The target was phosphonate C-P lyase from Bacillales, possibly a single domain of it.

Target sequence: MRRALRTKILIEVGHQEAIEMADEVMDKYEVHEILAPRQGLVMVKMRESAKNSLFYIGEVLITETKVKLGDSFGVGMLMEDNNELSKALAVIDAAYKENLPETKKWQETLNMLEQKLNNKIKEIKCSIERTKVNFETMNS

Starting binder: GIELILFPGKNSVELRILDDNMDELVYFKVDLKSGKVKLEVKKPLSKERIKEIIEILSALAKYYKNRGNEMMYRAVYGMLRAFKREFGQ

Computed backbone of the complex, before any changes:
Amino acid sequence: MRRALRTKILIEVGHQEAIEMADEVMDKYEVHEILAPRQGLVMVKMRESAKNSLFYIGEVLITETKVKLGDSFGVGMLMEDNNELSKALAVIDAAYKENLPETKKWQETLNMLEQKLNNKIKEIKCSIERTKVNFETMNS
Amino acid sequence: GIELILFPGKNSVELRILDDNMDELVYFKVDLKSGKVKLEVKKPLSKERIKEIIEILSALAKYYKNRGNEMMYRAVYGMLRAFKREFGQ
Repeated sequence: MRRALRTKILIEVGHQEAIEMADEVMDKYEVHEILAPRQGLVMVKMRESAKNSLFYIGEVLITETKVKLGDSFGVGMLMEDNNELSKALAVIDAAYKENLPETKKWQETLNMLEQKLNNKIKEIKCSIERTKVNFETMNS
Repeated sequence: GIELILFPGKNSVELRILDDNMDELVYFKVDLKSGKVKLEVKKPLSKERIKEIIEILSALAKYYKNRGNEMMYRAVYGMLRAFKREFGQ
């Protein structure tokens, strides 16, 4: 499973599982906080089509954590104020980079969470289509 | 494209500039009392990338100036000056 997909699954549907995975690592291994969980701002930019000028329009709040585990660094970043999940993601990232044996058994959990995410997406799609049909029937 | 992550704090402002792969290109830290700028170039930068970063820092400085945020404007302007000095501008 790619890093980006793993991170998306844990953020979208696996908060508790991420915390438990990270706790398992921290119970067995020495994890050092290089950057404690902190809030930052991702700057949002646009380019004006008429003059092709670059400008910034806003800021998106993120939480970022960086840890060291063995010889590897892990980074946990997400677009919300959540120190605990940010640290958990950082620890998990470092665990995968170190190829810890724990990461092998996590694959089954991540596969089940991916199914949960896919089902959540299907439910949202079905709800949207049901709402659209009801609106069109009312106006007809 | 290039992404900016800004970490404003009480005593310092940090900025990370990232490429499309979220790999760090440049890091800045500005001490708000002294105005001292720490600049770290994490990867070799092409002429095109240098020009792009100058454009981005200029736009960011203008963003804070237009909002009346003098502290952030001065911090970003300091980053821009340090970056230009590093690359012979």

All structures, and all verdicts on whether a change helped, hurt or preserved binding, were computed rather than measured.

The first variant made the change Ile56Asn in the binder's first helix, where isoleucine lay against the target's Leu54 and Tyr56. It came out ahead in the prediction and became the template for further changes. Asparagine still met Leu54 and added hydrogen bonds to target Lys45 and Tyr56. This spot probably suited a polar side chain because it offered partners that a hydrocarbon could not satisfy.

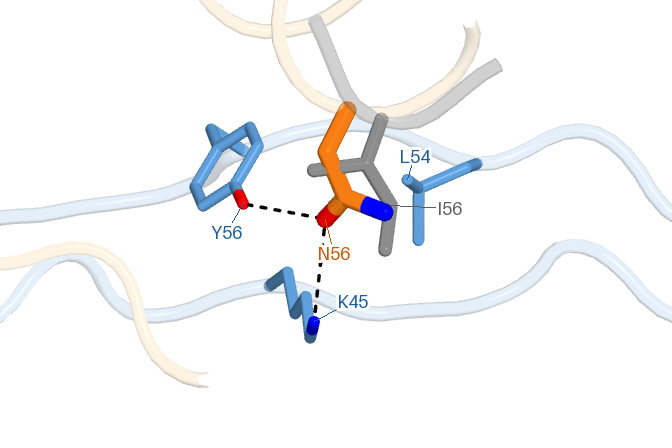
Ile56Asn, with the old side chain in gray, the new one in orange, and target Lys45, Leu54 and Tyr56 in blue. Here and below, any dashes link polar atoms that lie close in one sampled model; the text counts only contacts that most of the models share.

Leu4Phe altered a residue of the binder's first strand that paired with the backbone of target Met43 and also rested against that residue. The prediction put it level with the template, which kept leucine. Phenylalanine made the same contacts, so its extra bulk apparently found nothing more to engage.

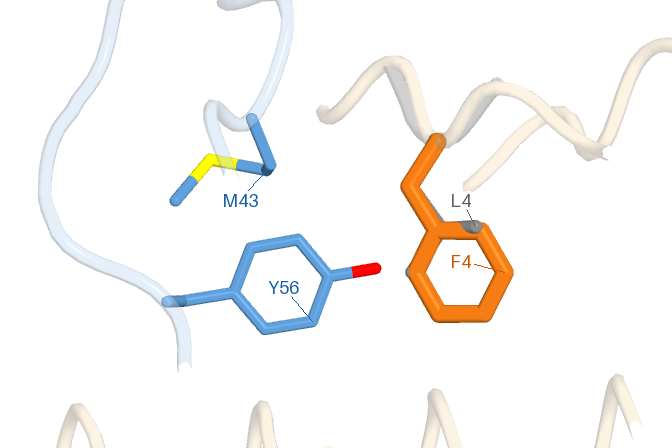
Leu4Phe beside target Met43 and Tyr56.

Ile5Val shortened the next residue of that strand, which touched target Val42, Ile62 and Met77. This variant came out even and was set aside. Valine held on to Val42 and Ile62 but no longer reached Met77, suggesting that this contact was dispensable.

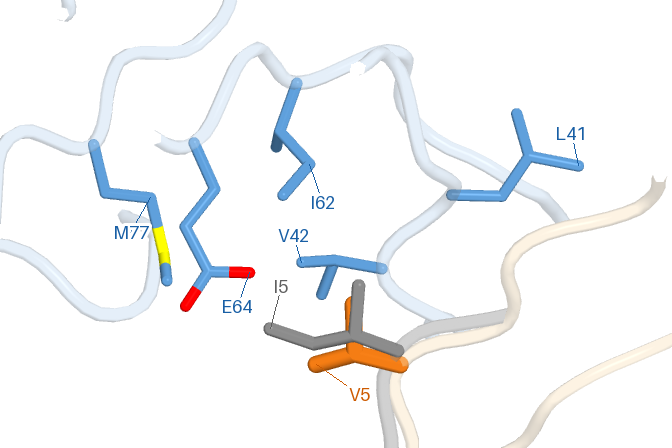
Ile5Val with target Leu41, Val42, Ile62, Glu64 and Met77.

Arg16Lys+Tyr64Met replaced a second-strand arginine that formed a salt bridge with target Glu64, and a first-helix tyrosine that hydrogen-bonded to target Glu59. The pair came out ahead in the prediction, and both changes entered the template. Lysine kept the salt bridge and leaned on Glu64, though it sat near the like charge of target Arg38. Methionine only grazed target Met43 and Glu59, while binder Tyr63 took up a hydrogen bond to Glu59 and binder Phe7 gained contact with target Glu64. Neither change could be credited alone.

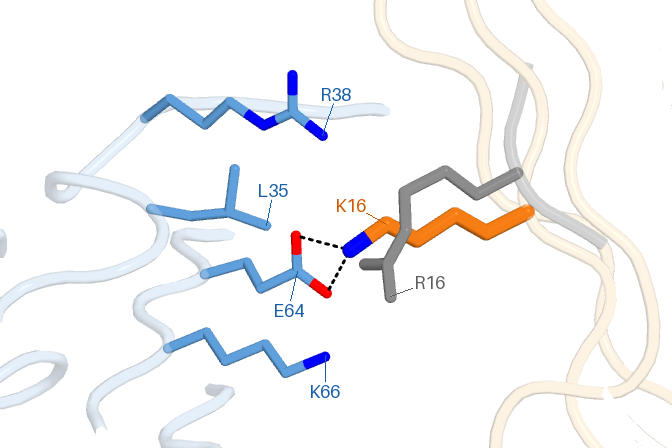
Arg16Lys among target Leu35, Arg38, Glu64 and Lys66.

In Lys16Leu+Asn56Phe, the outgoing lysine had paired with target Glu64, and the asparagine had hydrogen-bonded to target Lys45 and Tyr56. The variant fell behind the template in the prediction. Leucine hardly reached Glu64, and phenylalanine lay against target Lys45 and Leu54 without asparagine's hydrogen bonds. Lost polar contacts were a plausible cause, despite new salt bridges elsewhere, but this variant could not show which position mattered.

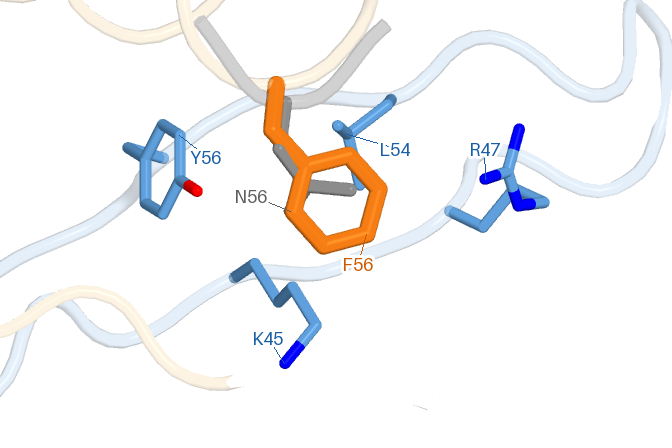
Asn56Phe with target Lys45, Arg47, Leu54 and Tyr56.

Lys16Asn changed only the binder lysine that bridged to target Glu64. The predicted result was a tie, and lysine stayed. Asparagine scarcely met Glu64, while binder Glu24 gained a salt bridge to target Lys66. The ion pair at position 16 thus seemed optional, perhaps offset by that new bridge or by relief from the repulsion with target Arg38. This made Phe56 the likelier cause of the preceding loss.

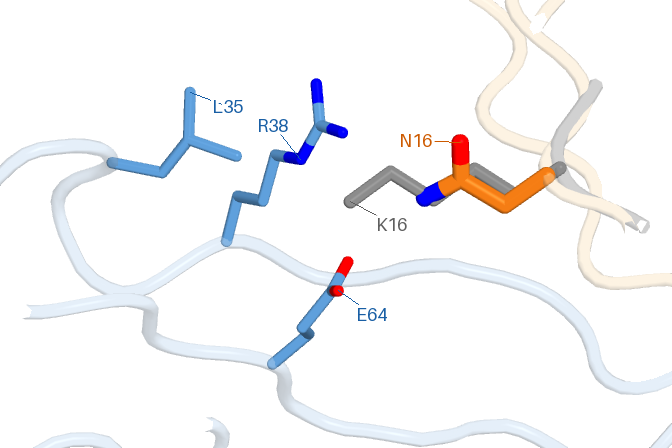
Lys16Asn near target Leu35, Arg38 and Glu64.

Leu18Tyr enlarged a residue of the binder's second strand that just brushed target Met77. It came out neither ahead nor behind and was not kept. Tyrosine settled against Met77 and hydrogen-bonded to target Glu64. The contacts did not explain why these additions brought no predicted gain.

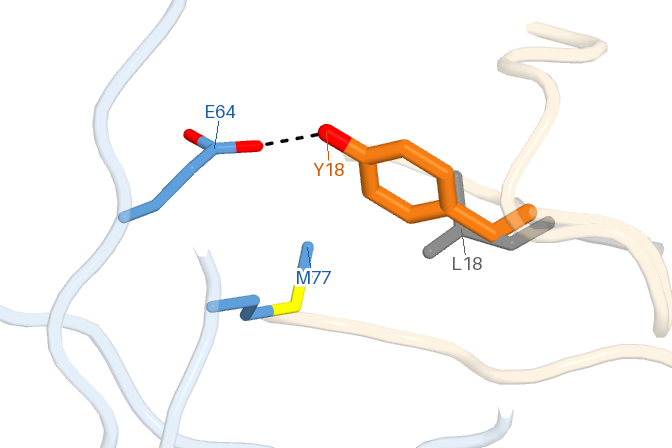
Leu18Tyr alongside target Glu64 and Met77.

Ile5Val was then made on the template carrying Lys16 and Met64, where isoleucine still touched target Val42, Ile62 and Met77. This time it came out ahead in the prediction and was carried forward. Valine again kept Val42 and Ile62 and gave up Met77, and binder Pro8 lost its contact with target Leu41. Nothing in these contacts accounted for the gain. The differing outcomes may have reflected the altered template or variation between predictions.

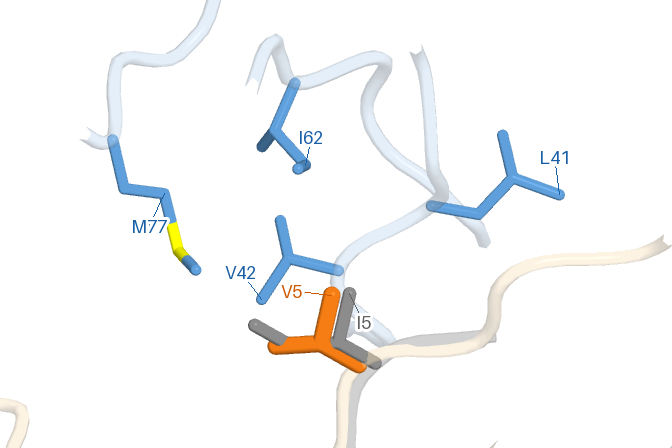
Ile5Val beside target Leu41, Val42, Ile62 and Met77.

Leu4Trp+Tyr63Ile changed the strand leucine on target Met43 together with a helix tyrosine that spread across target Met43, Tyr56, Ile57, Gly58 and Glu59 and hydrogen-bonded to Glu59. The prediction placed it far behind. Tryptophan preserved leucine's contacts, but isoleucine reached only Tyr56. Binder Glu55 also lost target Arg47 and Leu54, and binder Asn56 lost its hydrogen bond to target Lys45. A short, branched side chain probably could not cover the surface that the ring had, although tryptophan may have shared the blame.

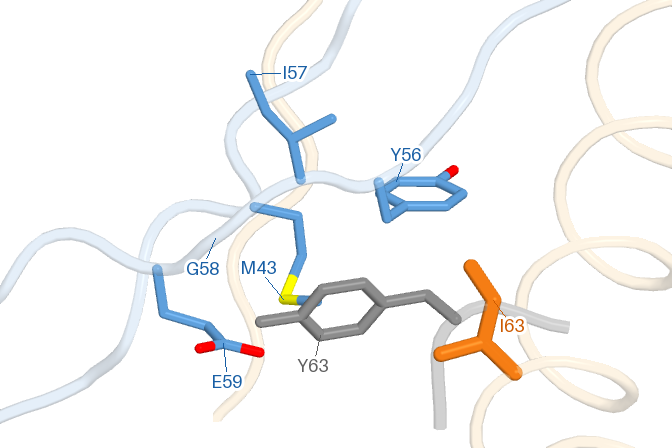
Tyr63Ile with target Met43, Tyr56, Ile57, Gly58 and Glu59.

Asn56Phe+Tyr63Asn replaced the same tyrosine, along with the asparagine bonded to target Lys45 and Tyr56. This variant came out behind in the prediction. Phenylalanine rested on target Lys45 and Leu54 and bonded to Tyr56 only through the backbone, while Asn63 touched Tyr56 alone. Binder Arg67 gained a salt bridge to target Glu59, which apparently could not make up for the missing ring, the missing polar side chain at 56, or both.

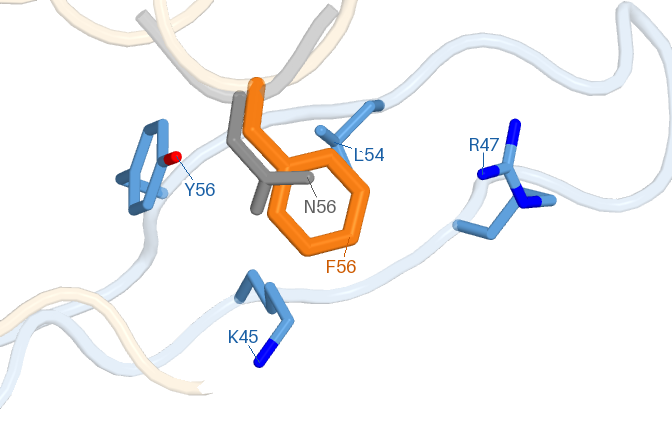
Asn56Phe amid target Lys45, Arg47, Leu54 and Tyr56.

Val5Phe put a ring where the binder's valine met target Val42 and Ile62. It drew level in the prediction, so valine remained. Phenylalanine kept those contacts and reached target Met77, but binder Leu18 lost Met77 and binder Phe7 lost target Gln39. Gains and losses may have cancelled, and the position showed no simple preference for small size.

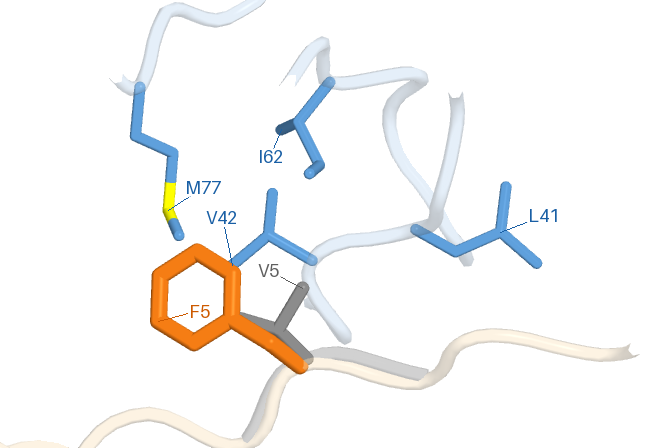
Val5Phe near target Leu41, Val42, Ile62 and Met77.

Ile17Val trimmed a residue in the binder's second strand that had no lasting contact with the target. Variant and template came out even, and isoleucine was retained. Valine also stayed clear of the target, which probably explained the tie, although binder Leu4 picked up a contact with target Tyr56.

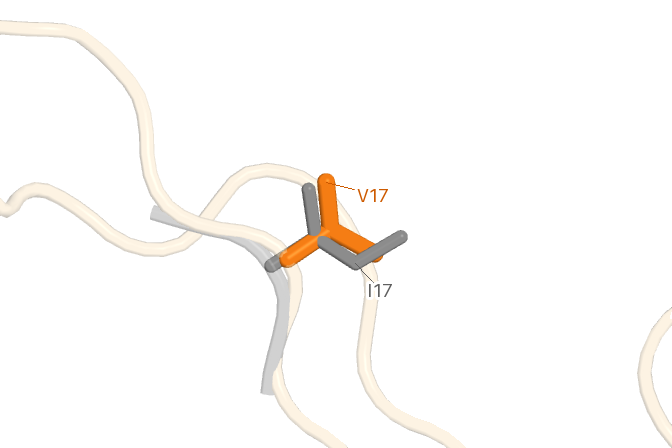
Ile17Val, with no target residue near enough to be drawn.

Glu14Tyr+Lys16Tyr exchanged neighbouring charges on the second strand, where glutamate had paired with target Arg38 and lysine with target Glu64. It came out well behind the template in the prediction, a large loss. Tyr14 found no stable partner, and Tyr16 hydrogen-bonded to Arg38 instead of meeting Glu64. Since Lys16Asn had been tolerated, losing the Glu14 salt bridge was a likely cause, but the bulk of the adjacent rings could also have contributed.

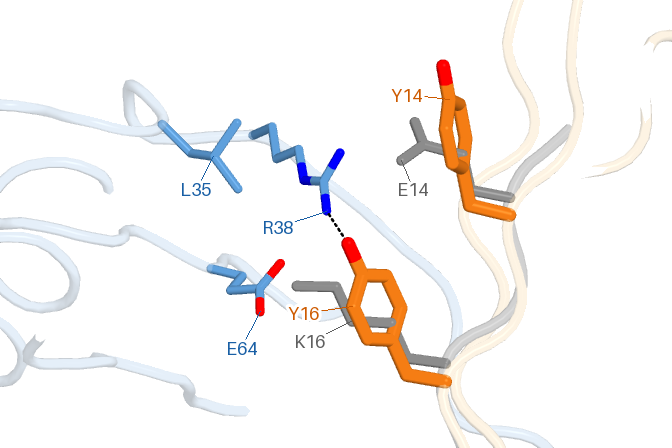
Glu14Tyr+Lys16Tyr with target Leu35, Arg38 and Glu64.

Asn56His changed the helix asparagine that touched target Leu54 and bonded to target Lys45 and Tyr56. The prediction showed little difference, and the template stood. Histidine lay against Lys45 and Leu54 and kept the hydrogen bond to Tyr56, while binder Glu3 formed a salt bridge with Lys45. A ring could therefore fit here, and its ability to hydrogen-bond was probably what let it stand in for asparagine.

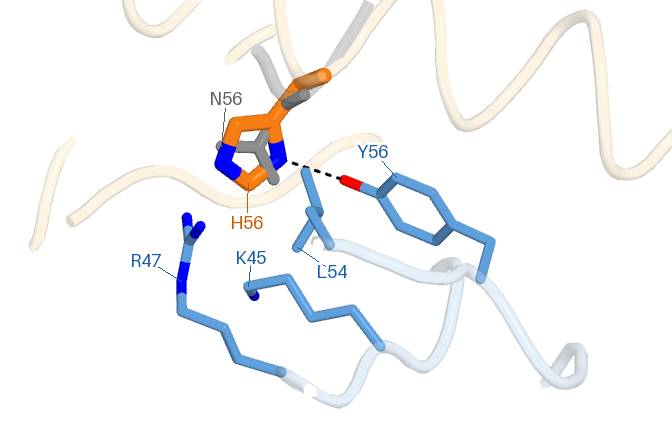
Asn56His beside target Lys45, Arg47, Leu54 and Tyr56.

Met22Glu+Asn56Phe altered that same hydrogen-bonding asparagine and a binder loop methionine that lightly touched target Arg3 and Met77. In the prediction, the pair came out far behind. Phenylalanine again met target Lys45 and Leu54 without hydrogen bonds. Glutamate only skimmed Arg3 despite their opposite charges, and neighbouring binder Asp23 lost its salt bridge to that arginine. Disturbing the loop may have compounded a cost from Phe56.

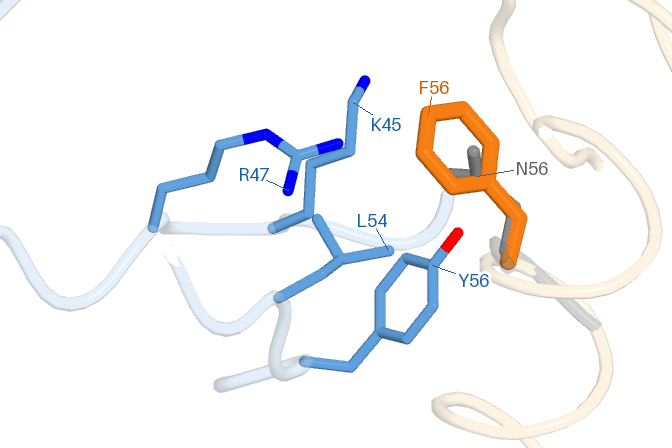
Asn56Phe shown against target Lys45, Arg47, Leu54 and Tyr56.

Leu4Ile moved the branch point of the binder side chain lying on target Met43. It came out on a par with the template and was not adopted. Both the packing and the backbone hydrogen bond to Met43 survived, as with phenylalanine, suggesting that strand pairing mattered more here than exact side-chain shape.

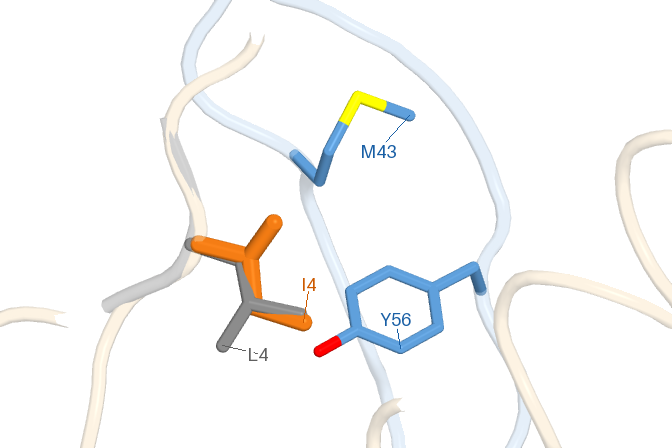
Leu4Ile next to target Met43 and Tyr56.

Glu3Asp shortened an acidic residue of the binder's first strand that had only glancing contact with target Val42 and Met43. The prediction was essentially unchanged, so glutamate stayed. Aspartate made no persistent contact, and there had probably been little to lose.

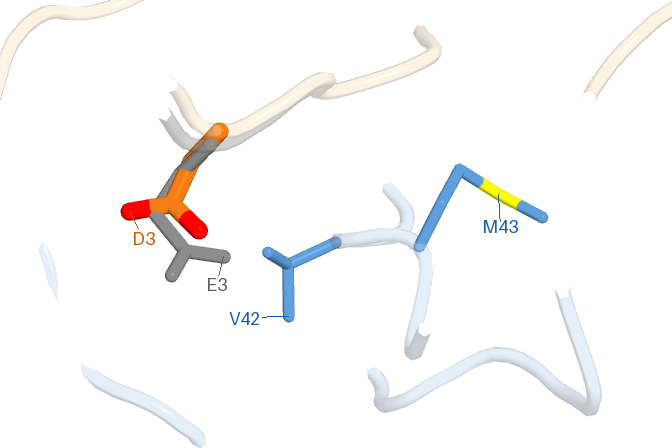
Glu3Asp with target Val42 and Met43.

Pro44Glu+Asn56His changed a binder loop proline with no regular target partner, plus the asparagine bonded to target Lys45 and Tyr56. The variant came out level, leaving the template as it was. Glutamate did not engage the target either, and histidine again touched target Lys45 and Leu54 and bonded to Tyr56. Because histidine alone had also tied, the loop change appeared neutral.

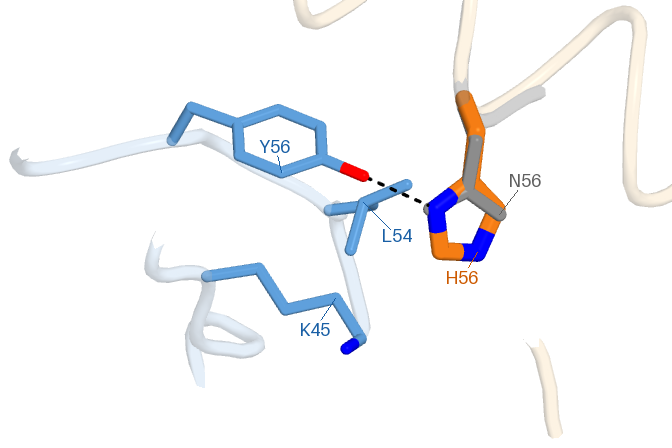
Asn56His near target Lys45, Leu54 and Tyr56.

Tyr63Phe removed the hydroxyl from the binder tyrosine that covered target Met43 and Tyr56 through Glu59 and hydrogen-bonded to Glu59. It tied in the prediction, and tyrosine was kept. Phenylalanine still covered Met43, Tyr56, Ile57 and Gly58, while binder Arg67 paired with Glu59. That salt bridge had also appeared in the losing variants with isoleucine or asparagine here, so the aromatic ring seemed to be the important feature.

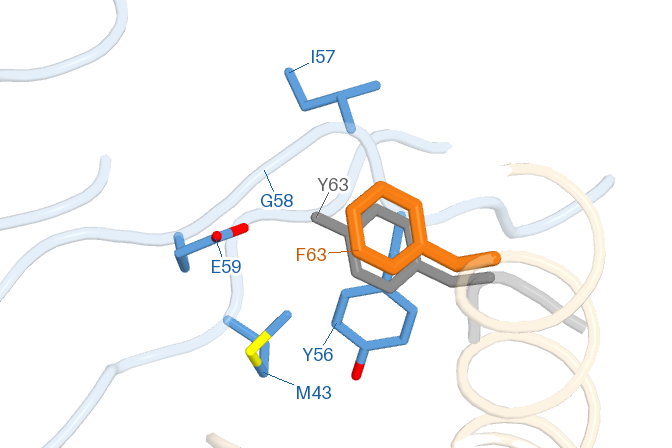
Tyr63Phe among target Met43, Tyr56, Ile57, Gly58 and Glu59.

The best design overall carried Ile5Val+Arg16Lys+Ile56Asn+Tyr64Met. It came out far ahead of the starting binder in the prediction, with a confidently modelled interface.

Final binder: GIELVLFPGKNSVELKILDDNMDELVYFKVDLKSGKVKLEVKKPLSKERIKEIIENLSALAKYMKNRGNEMMYRAVYGMLRAFKREFGQ

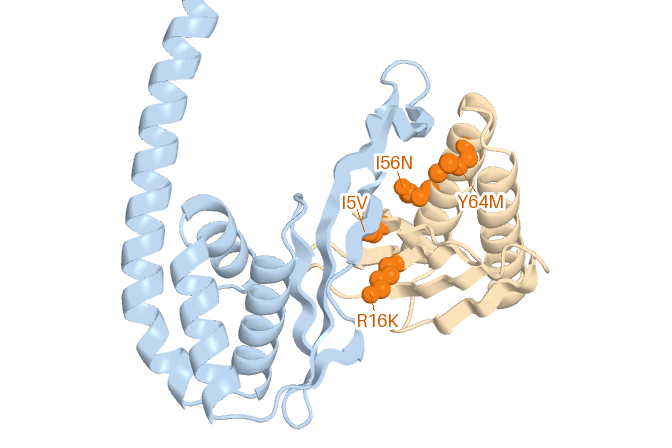
The whole final complex, with the target in pale blue, the binder in pale orange and the side chains that differ from the start as orange spheres.

The predictions favored a binder whose first strand ran along the target's, with Ile2, Leu4 and Leu6 making backbone hydrogen bonds to target Lys45, Met43 and Leu41. Binder position 4 accepted leucine, isoleucine or phenylalanine. Position 5 placed a hydrophobic side chain on target Val42 and Ile62, where valine matched phenylalanine and matched or beat isoleucine. Binder Phe7 covered target Arg38 through Gly40, Ile62 and Glu64, but was never varied.

On the binder's helix, the predictions favored a hydrogen-bonding side chain at 56, either asparagine or histidine, facing target Lys45 and Tyr56. They also favored an aromatic ring at 63, either tyrosine or phenylalanine, over target Met43 and Tyr56 through Gly58. Binder Ala59 and Leu60 filled the space between these positions, and binder Glu14, Asp23 and Glu55 paired with target Arg38, Arg3 and Arg47, respectively. The salt bridge from binder position 16 appeared less important.

The changes to avoid were a purely hydrophobic side chain at binder position 56, loss of the ring at 63, tyrosines at both 14 and 16, and glutamate at 22. Only the first had support from a single change, Ile56Asn; the others were inferred from paired changes that came out behind in the prediction.